The target here is the autoproteolytic subunit of the bacterial translesion DNA polymerase V, and the binder is a 63-residue miniprotein. The bacterial subunit is known for cutting itself during the response to DNA damage.

Target sequence: MKGDEPMPEPIETPPLMATPAACGFPSPAEQYVDPPLDLNELLVKKPAATYFVRASGDSMIGAGIAPGDILVVDRSLDAFDGAIVIACIDNEFTVKYFRKDEAGIRLEPANPAYPVIRFSGDKELRLFGIVTACIRQFQRHG

Starting binder sequence: PSKKMSKKDWELLEKLMEQLDEAIENGDDEALIMEIQEQMMRIMDPNFERDENGGRPILTLPI

Here is the predicted structure of the unmutated complex.
């Protein structure tokens, strides 16, 4: 028995059949009754470990994170060199690059106005989670 | 501006994070998981408000 051929023909008609008029459910364009990009599938891999956090500062502007952006944060991931993390330092939350090398761990801003944070003595690093996406919403007039 | 999180609040947050991790690993009831998450969010964000439509809330942290 070599295998089955029978599968129903794949949908060669593009998923494009939703709504060509984008804002409604047009006919004959019922192919796309507004099939939006599934942002949950794209952004939320583990719902129980995922948080949405609004950035309010500018320490990561050089990484493309601006005040007002929504960060998608996953607590199930381990930090790695170069990851963007949400951490608590001296009981304050911050968003920074996580950097790790032979000299140890440090948190780096993406803004020269902010210091690199190194961990020695009494300063503790407490990671909340890894930033996996940044969502920016622009103003709407309507 | 936002206020620093107290040591007491941090200790509670860490306890809640451990409870959440355990509940997820054990496959516990989604209602329990959501309750723990909400308690965590109230500690992290003093202005936290539950979304009345059941959507995911957006935390505003002092960062």
């Amino acid at each position: 028995m070599k295998g089955d051929e029978p599968m129903p023909e794949p949908i060669e008609t593009p998923p494009l059949m939703a709504t060509p008029a984008a804002c409604g459910f047009p006919s004959p364009a019922e192919q796309y009754v507004d099939p939006p990009l599934d942002l949950n599938e794209l952004l939320v891999k583990k719902p129980a470990a995922t948080y949405f956090v609004r950035a309010s500062g500018d320490s990561m502007i050089g990484a493309g994170i601006a005040p007002g952006d929504i960060l998608v944060v996953d607590r199930s991931l381990d930090a790695f060199d170069g990851a963007i993390v949400i951490a608590c330092i001296d009981n304050e939350f911050t968003v920074k690059y996580f950097r790790k090398d032979e000299a140890g761990i440090r948190l780096e801003p993406a803004n020269p106005a902010y210091p690199v944070i190194r961990f020695s003595g009494d300063k503790e690093l407490r990671l909340f989670g890894i930033v996996t996406a940044c969502i920016r919403q622009f103003q709407r007039h309507g | 501006p936002s206020k620093k999180m107290s040591k007491k609040d941090w200790e509670l947050l860490e306890k809640l994070m451990e409870q959440l991790d355990e509940a997820i690993e054990n496959g516990d009831d989604e209602a329990l998981i959501m309750e723990i998450q909400e308690q965590m969010m109230r500690i992290m964000d003093p202005n936290f408000e539950r979304d009345e439509n059941g959507g995911r809330p957006i935390l505003t942290l002092p960062i």

Every structure and every binding effect described here was computed, not measured, and may be wrong. In the starting model, two helices and a C-terminal tail of the binder lay against the target. On helix 1, W10 packed on the target's C88, N91, F93 and R126, while E14 and D21 formed salt bridges with the target's R126 and R75. On helix 2, M41 covered the target's Y51, M44 covered F93 and F128, and the Q37 side chain hydrogen-bonded to the backbone of A48. The tail, residues 56 to 63, ran beside the target's strand at 50 to 55, with L59 pairing backbone to backbone with F52 and R54. Each design below was compared with the best one so far, called the reference.

The first design carried K4L/M44P/L59E. In the starting model, K4 packed on the target's E92, M44 on F93 and F128, and L59 on Y51 and V53 besides its backbone pairing. The design was predicted to impair binding severely, and the reference stood. The model gave no trustworthy placement, so the new contacts are unknown. One likely factor is that E59 put a charge where a greasy side chain had been.

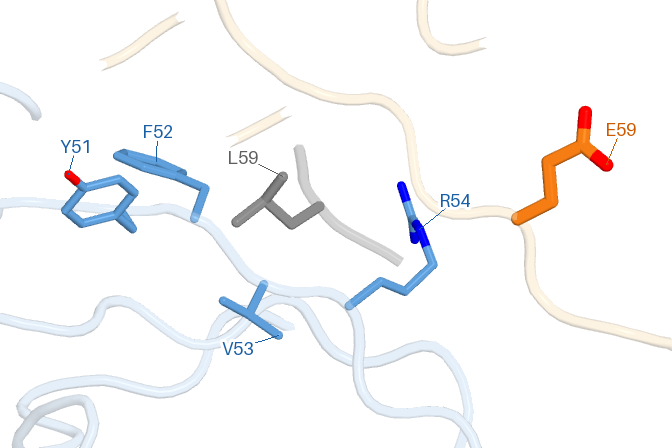
L59E, with the old side chain in gray, the new one in orange and the target's Y51, F52, V53 and R54 in blue, laid onto the earlier design's pose. The close-ups each come from a single predicted structure, whose polar contacts are dashed; the discussion ignores those that don't recur across predictions.

Next came Q37I/R56L/L59I. Q37 reached the backbone of the target's A48; the R56 side chain hydrogen-bonded to the backbone of P47 and T50 and packed on P47 and F52; L59 was as before. This design ranked lower, and none of its edits was kept. Its pose was again too uncertain to read. Both I37 and L56 lacked the polar groups needed to replace the lost hydrogen bonds, which may have contributed.

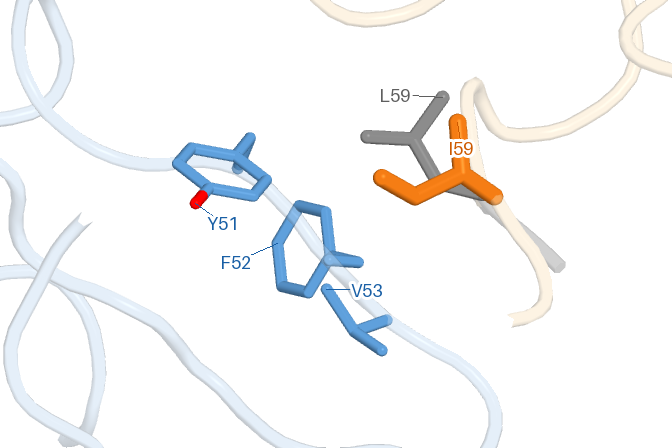
L59I beside the target's Y51, F52 and V53.

E14R/M41G/L59R altered both helices and the tail. E14 had its salt bridge with the target's R126, M41 packed on Y51, and L59 sat against Y51 and V53. Predicted binding fell sharply, leaving the reference unchanged. No reliable contacts could be assigned. R14 would have placed like charge near R126, a plausible source of repulsion, though the three edits cannot be separated.

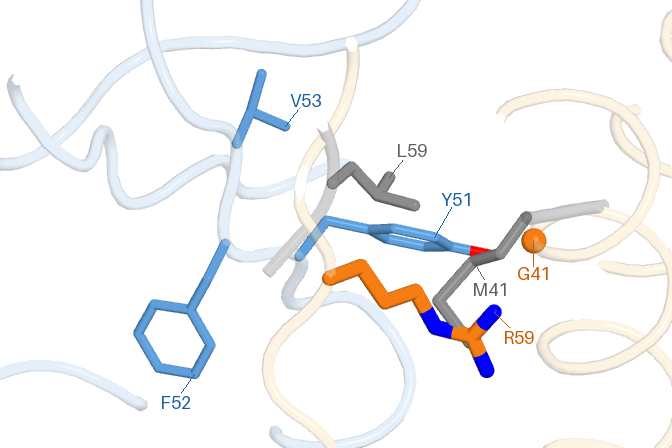
L59R and M41G, with the target's Y51, F52 and V53.

K7E/P62N changed two residues at the margins. K7, on helix 1, made only slight contact with the target's N91, and P62, in the tail, only grazed S56 and F93. The pair was predicted to improve binding and became the new reference. E7 now formed a salt bridge with the target's R126, while N62 touched the target as lightly as P62 had. I58 also gained packing on V53, and L61 lost a backbone hydrogen bond to S56. Swapping a positive charge for a negative one near R126 probably helped, but the share owed to P62N is unknown.

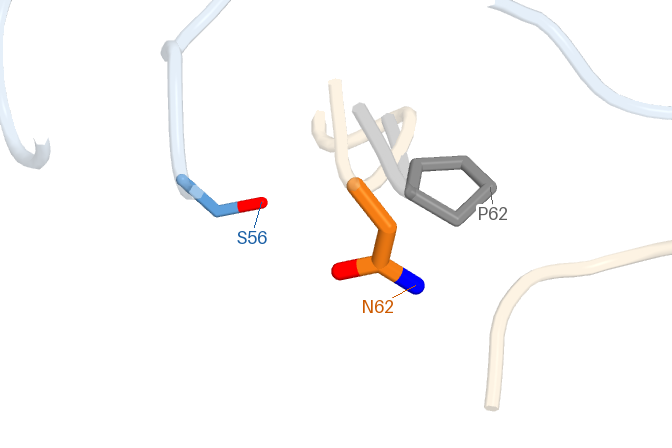
P62N near the target's S56.

M44L was tested alone. M44 lay on helix 2 against the target's F93 and F128. The edit ranked lower than the reference and was dropped. L44 still packed on both phenylalanines, and N62 gained a hydrogen bond to S56, but I58 lost its packing on V53. Leucine's shorter side chain may have filled the space between the aromatic rings less well.

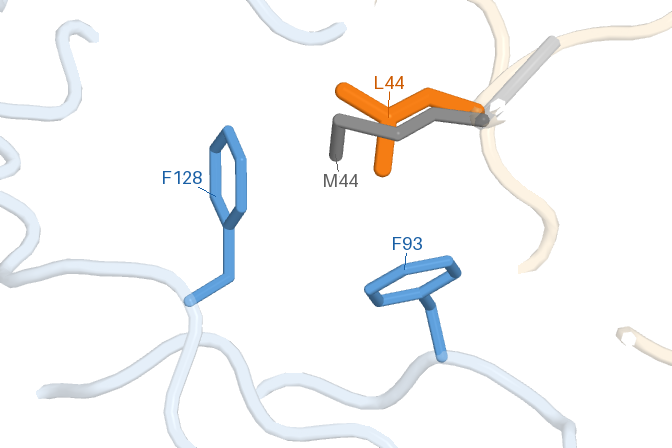
M44L against the target's F93 and F128.

P57R, another single edit, fell in the tail between R56 and I58, where P57 brushed the target's F52. It was predicted to impair binding, so P57 stayed. R57 touched F52 no more than the proline had, and N62 gained a hydrogen bond to S56. Nothing in these contacts accounts for the drop.

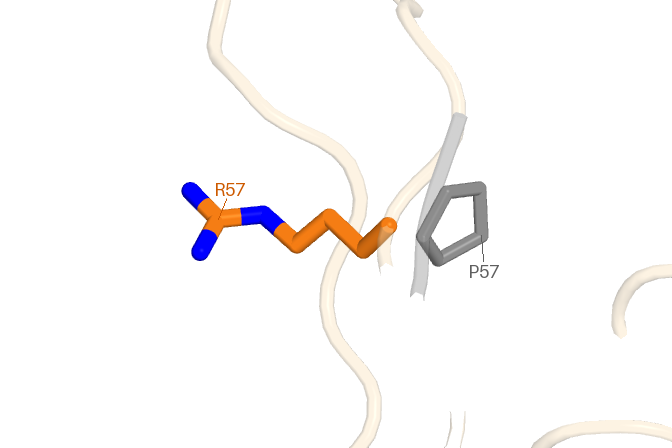
P57R in the binder's tail, with no target residue close enough to be drawn.

P57R/L59I/I63L put the same arginine together with two changes of greasy side chain. L59 paired with the target's F52 and R54 and packed on V53. I63, the last residue, packed on V53, F93, T94 and V95, and its backbone bonded to S56 and G57. The design ranked below the reference, which was retained. I59 kept its pairing but lost V53; L63 packed only on A55 and V95 and lost its backbone bonds. New contacts from M5 to N91, M40 to Y51 and L61 to R54 evidently did not compensate in the prediction. The different shape of leucine may have suited the tail's end poorly.

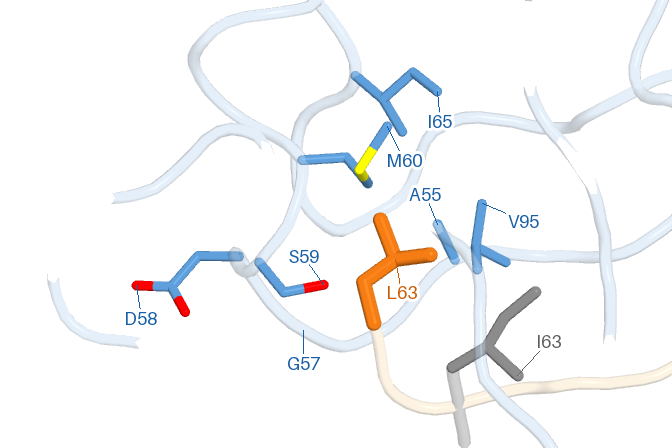
I63L, with the target's A55, G57, D58, S59, M60, I65 and V95.

L59I was then tried by itself, with L59 paired to the target's F52 and R54 and resting on V53. Predicted binding was worse, and L59 remained. I59 preserved every one of those contacts, and L61 gained backbone bonds to R54 and S56. Elsewhere, however, Q37 lost its packing on A48, and I63 lost V53 and a backbone hydrogen bond to S56. Isoleucine is as greasy and as large as leucine, so its different shape may have disturbed the neighbors.

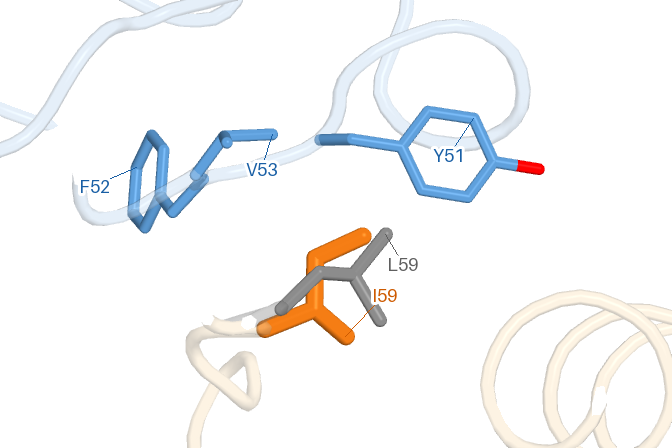
L59I alone, beside the target's Y51, F52 and V53.

D21R reversed a charge on helix 1, where D21 made a salt bridge with the target's R75. The single edit was predicted to impair binding severely, and D21 was kept. The resulting pose could not be trusted. Two positive charges facing each other, in place of an attracting pair, offer a likely explanation.

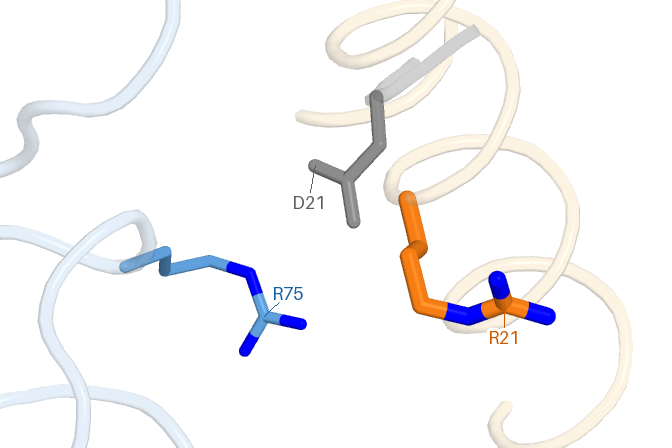
D21R facing the target's R75.

K4R/I24M/M34A touched both helices and the loop before them. K4 packed on the target's E92, I24 packed on A48, and M34 had no lasting contact with the target. Together they ranked higher and formed the new reference. R4 made a salt bridge with E92, M24 still packed on A48, and A34 remained clear of the target. The new salt bridge is a reasonable candidate for the gain, but no design separated the three edits.

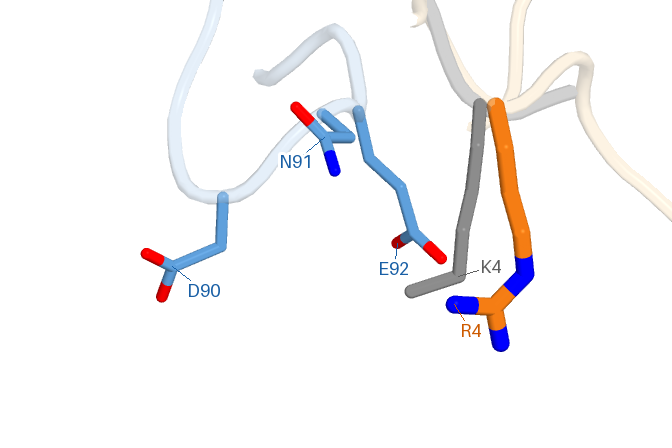
K4R near the target's D90, N91 and E92.

M5L/R56P/N62P followed. M5 packed on the target's C88, N91 and F93 and paired with the backbone of N91; the R56 side chain bonded to the backbone of P47 and T50 and packed on F52; N62 hydrogen-bonded to S56. The result was a large predicted loss, and all three edits were discarded. L5 kept its N91 backbone bonding and F93, P56 kept only F52, and P62 made slight contacts. E7 lost its salt bridge with R126, I33 its packing on A48, and I63 its packing on V53. Proline at 56 could not replace the arginine's hydrogen bonds, a likely part of the loss.

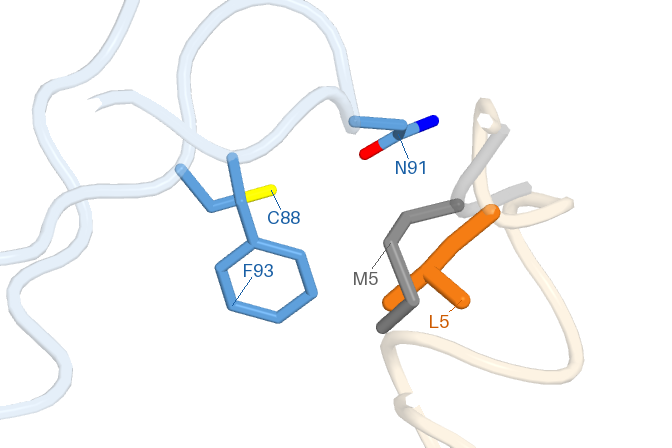
M5L with the target's C88, N91 and F93.

In K3P/M24P/R56F, the starting contacts were slight ones from K3 to the target's N91 and E92, packing of M24 on A48, and the hydrogen bonds of R56 to the backbone of P47 and T50, with packing on F52. This design was predicted to bind less well than the reference, which held. P3 and P24 made no steady contact, while F56 packed on V44 and F52. M5 also lost C88. The aromatic ring at 56 found greasy neighbors but could not supply the missing hydrogen bonds, which may have mattered.

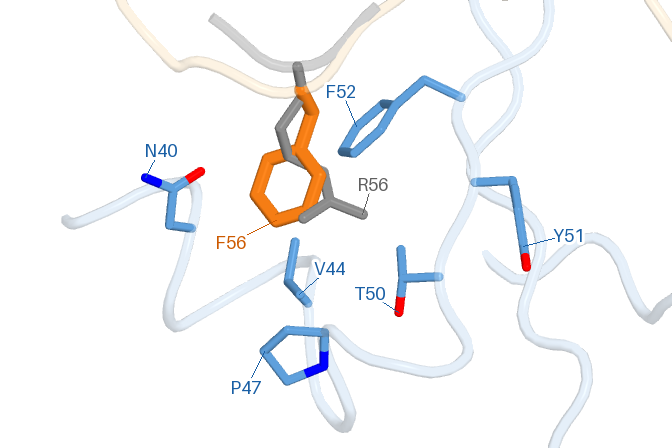
R56F among the target's N40, V44, P47, T50, Y51 and F52.

L13I/D21M/I63V combined two helix 1 edits with one at the tail's end. In the reference model, L13 only grazed the target's F93 and D21 lay lightly against R75, while I63 packed on V53, A55, F93, T94 and V95 and bonded through its backbone to S56 and G57. The design ranked far lower, so nothing was carried forward. Its contacts could not be modelled with confidence. Methionine has no charge to attract R75, which could explain some of the decline.

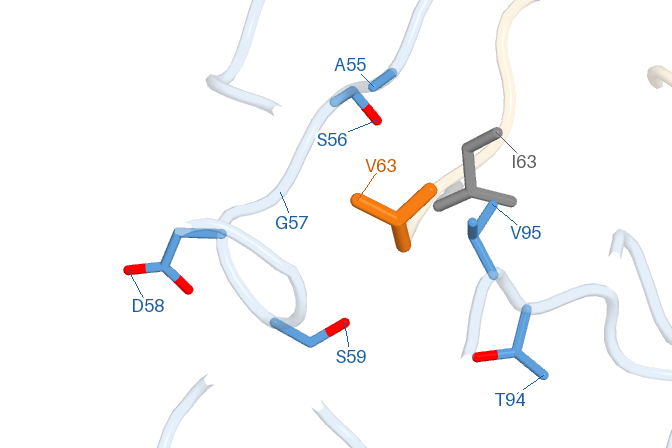
I63V, with the target's A55, S56, G57, D58, S59, T94 and V95.

M44I/I63L paired a helix 2 edit with one in the tail. M44 packed on the target's F93 and F128, and I63 had the broad packing and backbone bonds just described. A steep drop in binding was predicted, and the reference survived. I44 kept both phenylalanines; L63 lost V53 and part of its bonding to S56. R4 gained a hydrogen bond to the backbone of D90, but M5 lost C88 and N91, and I33 lost A48. These scattered losses fit a poorer interface without clearly explaining so large a fall.

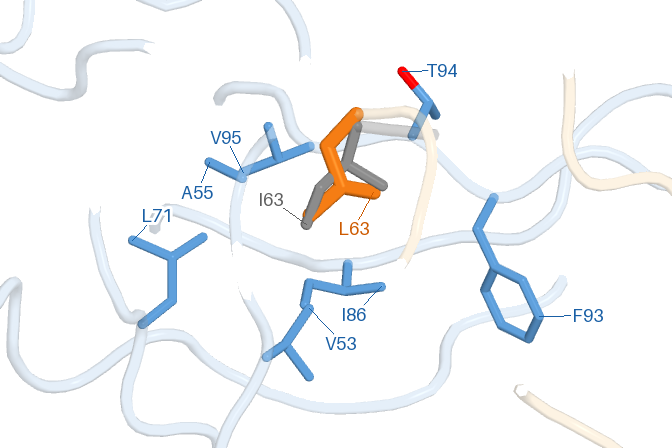
I63L with the target's V53, A55, L71, I86, F93, T94 and V95.

L20H was a lone edit on helix 1, next to D21. L20 made only slight contact with the target's A48 and Y51. The histidine was predicted to improve binding and was adopted into the reference. Its side chain hydrogen-bonded to the backbone of A48 and to R75, and it packed on A49, Y51 and R75. W10 also gained packing on N91 and E92 and a side-chain hydrogen bond to the backbone of N91, while M5 gave up its contacts with C88 and N91. Histidine's polar ring could make hydrogen bonds that leucine cannot, the probable source of the gain.

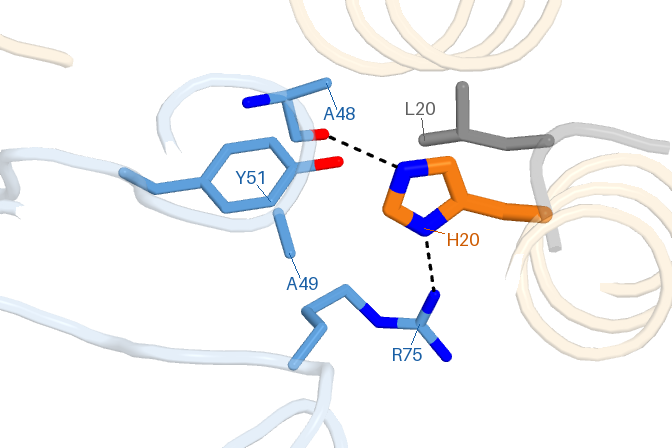
L20H with the target's A48, A49, Y51 and R75.

M5L/M41L replaced two methionines with leucine. M5 now only brushed the target's F93, and M41 packed on Y51. The pair ranked lower, and both methionines stayed. Yet L5 paired with the backbone of N91 and packed on F93, L41 held Y51, R4 packed on E92, and L59 packed on V53. The contacts had, if anything, increased, so they do not explain the result.

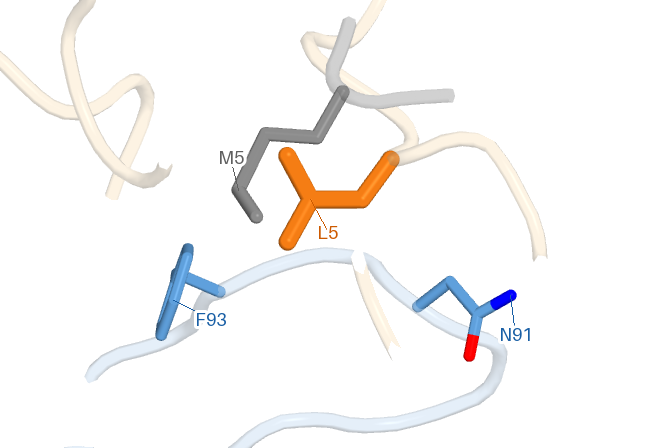
M5L near the target's N91 and F93.

With M17S/I63L, helix 1 and the tail changed together. M17 packed on the target's R75, R126 and F128; I63 packed on V53, A55, F93 and T94 and bonded through its backbone to S56 and G57. Predicted binding was essentially unchanged, and the reference was kept. S17 only touched R75, and M40 lost F128. L63 traded A55 for I86 and kept most of its backbone bonding, while E14 regained a salt bridge with R126. That charge pairing may have offset the smaller serine's lost packing.

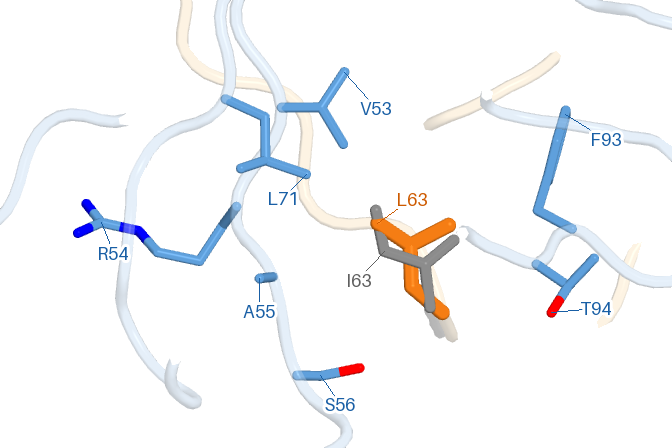
I63L with the target's V53, R54, A55, S56, L71, F93 and T94.

W10M/Q37L removed an aromatic and a polar side chain. W10 packed on the target's C88, N91, E92 and F93 and hydrogen-bonded to the backbone of N91. The Q37 side chain bonded to the backbone of P47, A48 and T50 and packed on A48 and Y51. The design came out level with the reference, which remained in place. M10 packed on C88, N91, R126 and F128, and L37 on A49, T50 and Y51. M5 regained backbone bonds to N91 and R4 packed on E92, but M17 lost R75 and R126, and I63 lost its pairing with S56. New greasy packing may have balanced the lost hydrogen bonds.

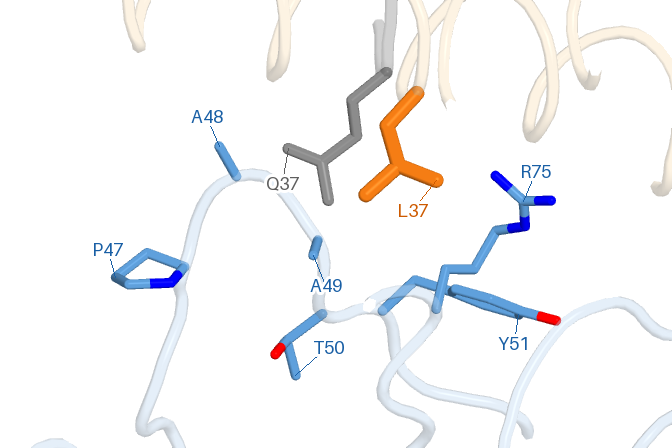
Q37L among the target's P47, A48, A49, T50, Y51 and R75.

Q19R/I33Q/T60H included two residues, Q19 and T60, with no steady contact; I33, on helix 2, packed on the target's A48. No meaningful change in binding was predicted, and the edits were not adopted. R19 still missed the target, Q33 only skimmed A48, and H60 packed on R54. I63 gained I86 but lost A55, and M24 lost A49. The new packing by H60 may have made up for the weaker contact at 33.

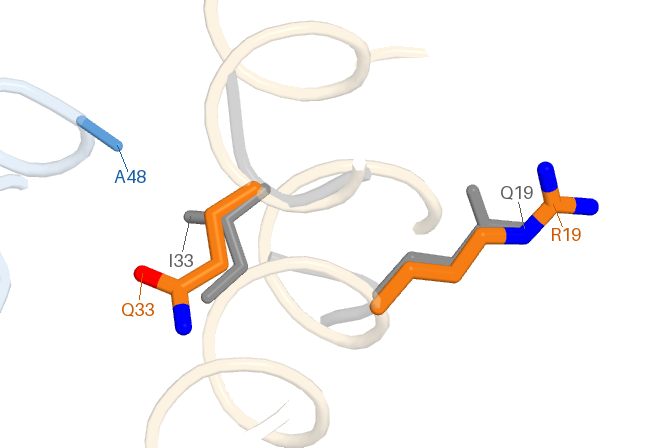
I33Q and Q19R, with the target's A48.

The best design overall was therefore the one that L20H completed. It carried K4R/K7E/L20H/I24M/M34A/P62N and was predicted to bind far better than the starting design.

Final binder sequence: PSKRMSEKDWELLEKLMEQHDEAMENGDDEALIAEIQEQMMRIMDPNFERDENGGRPILTLNI

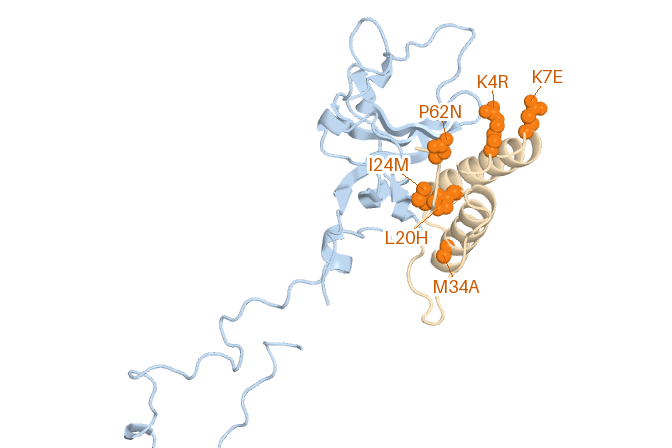
The whole final complex, with the target in pale blue, the binder in pale orange and the side chains that differ from the start as orange spheres.

Taken together, the predictions favor a binder that meets this target with greasy side chains in the middle and well-placed polar or charged ones around them. Beside the target's R75, they favor an acid at 21: arginine there, tested alone, was strongly disfavored, and methionine appeared only in a poor combination. Histidine at 20 is the clearest gain, since it was tested alone and reached both A48 and R75.

In the tail, leucine suits 59. Isoleucine alone ranked lower, and the charged replacements E and R appeared only in designs that fared far worse. Arginine suits 56, where its side chain reaches the backbone of P47 and T50; leucine, proline and phenylalanine all ranked lower, though always alongside other edits. Proline is favored at 57 for reasons the contacts do not show. At 63, leucine gave mixed results and valine appeared only in a poor combination, so isoleucine is the safer choice.

On helix 2, methionine at 44 suits the target's F93 and F128: leucine alone ranked lower, and isoleucine and proline did so in combinations. Methionine is also the cautious choice at 5 and 41, although their replacements were never isolated. Positions 10, 17, 33 and 37 look more forgiving, because paired or grouped edits there left the later reference level, but Q37I had earlier been part of a weaker design.

Charge should complement the target: acids toward R75 and R126, bases toward E92. The support is weaker for E7 and R4, which arrived with other edits and whose salt bridges were absent from the final model. What the predictions most consistently advise against is like charge facing R75, charge at 59, and the loss of arginine at 56.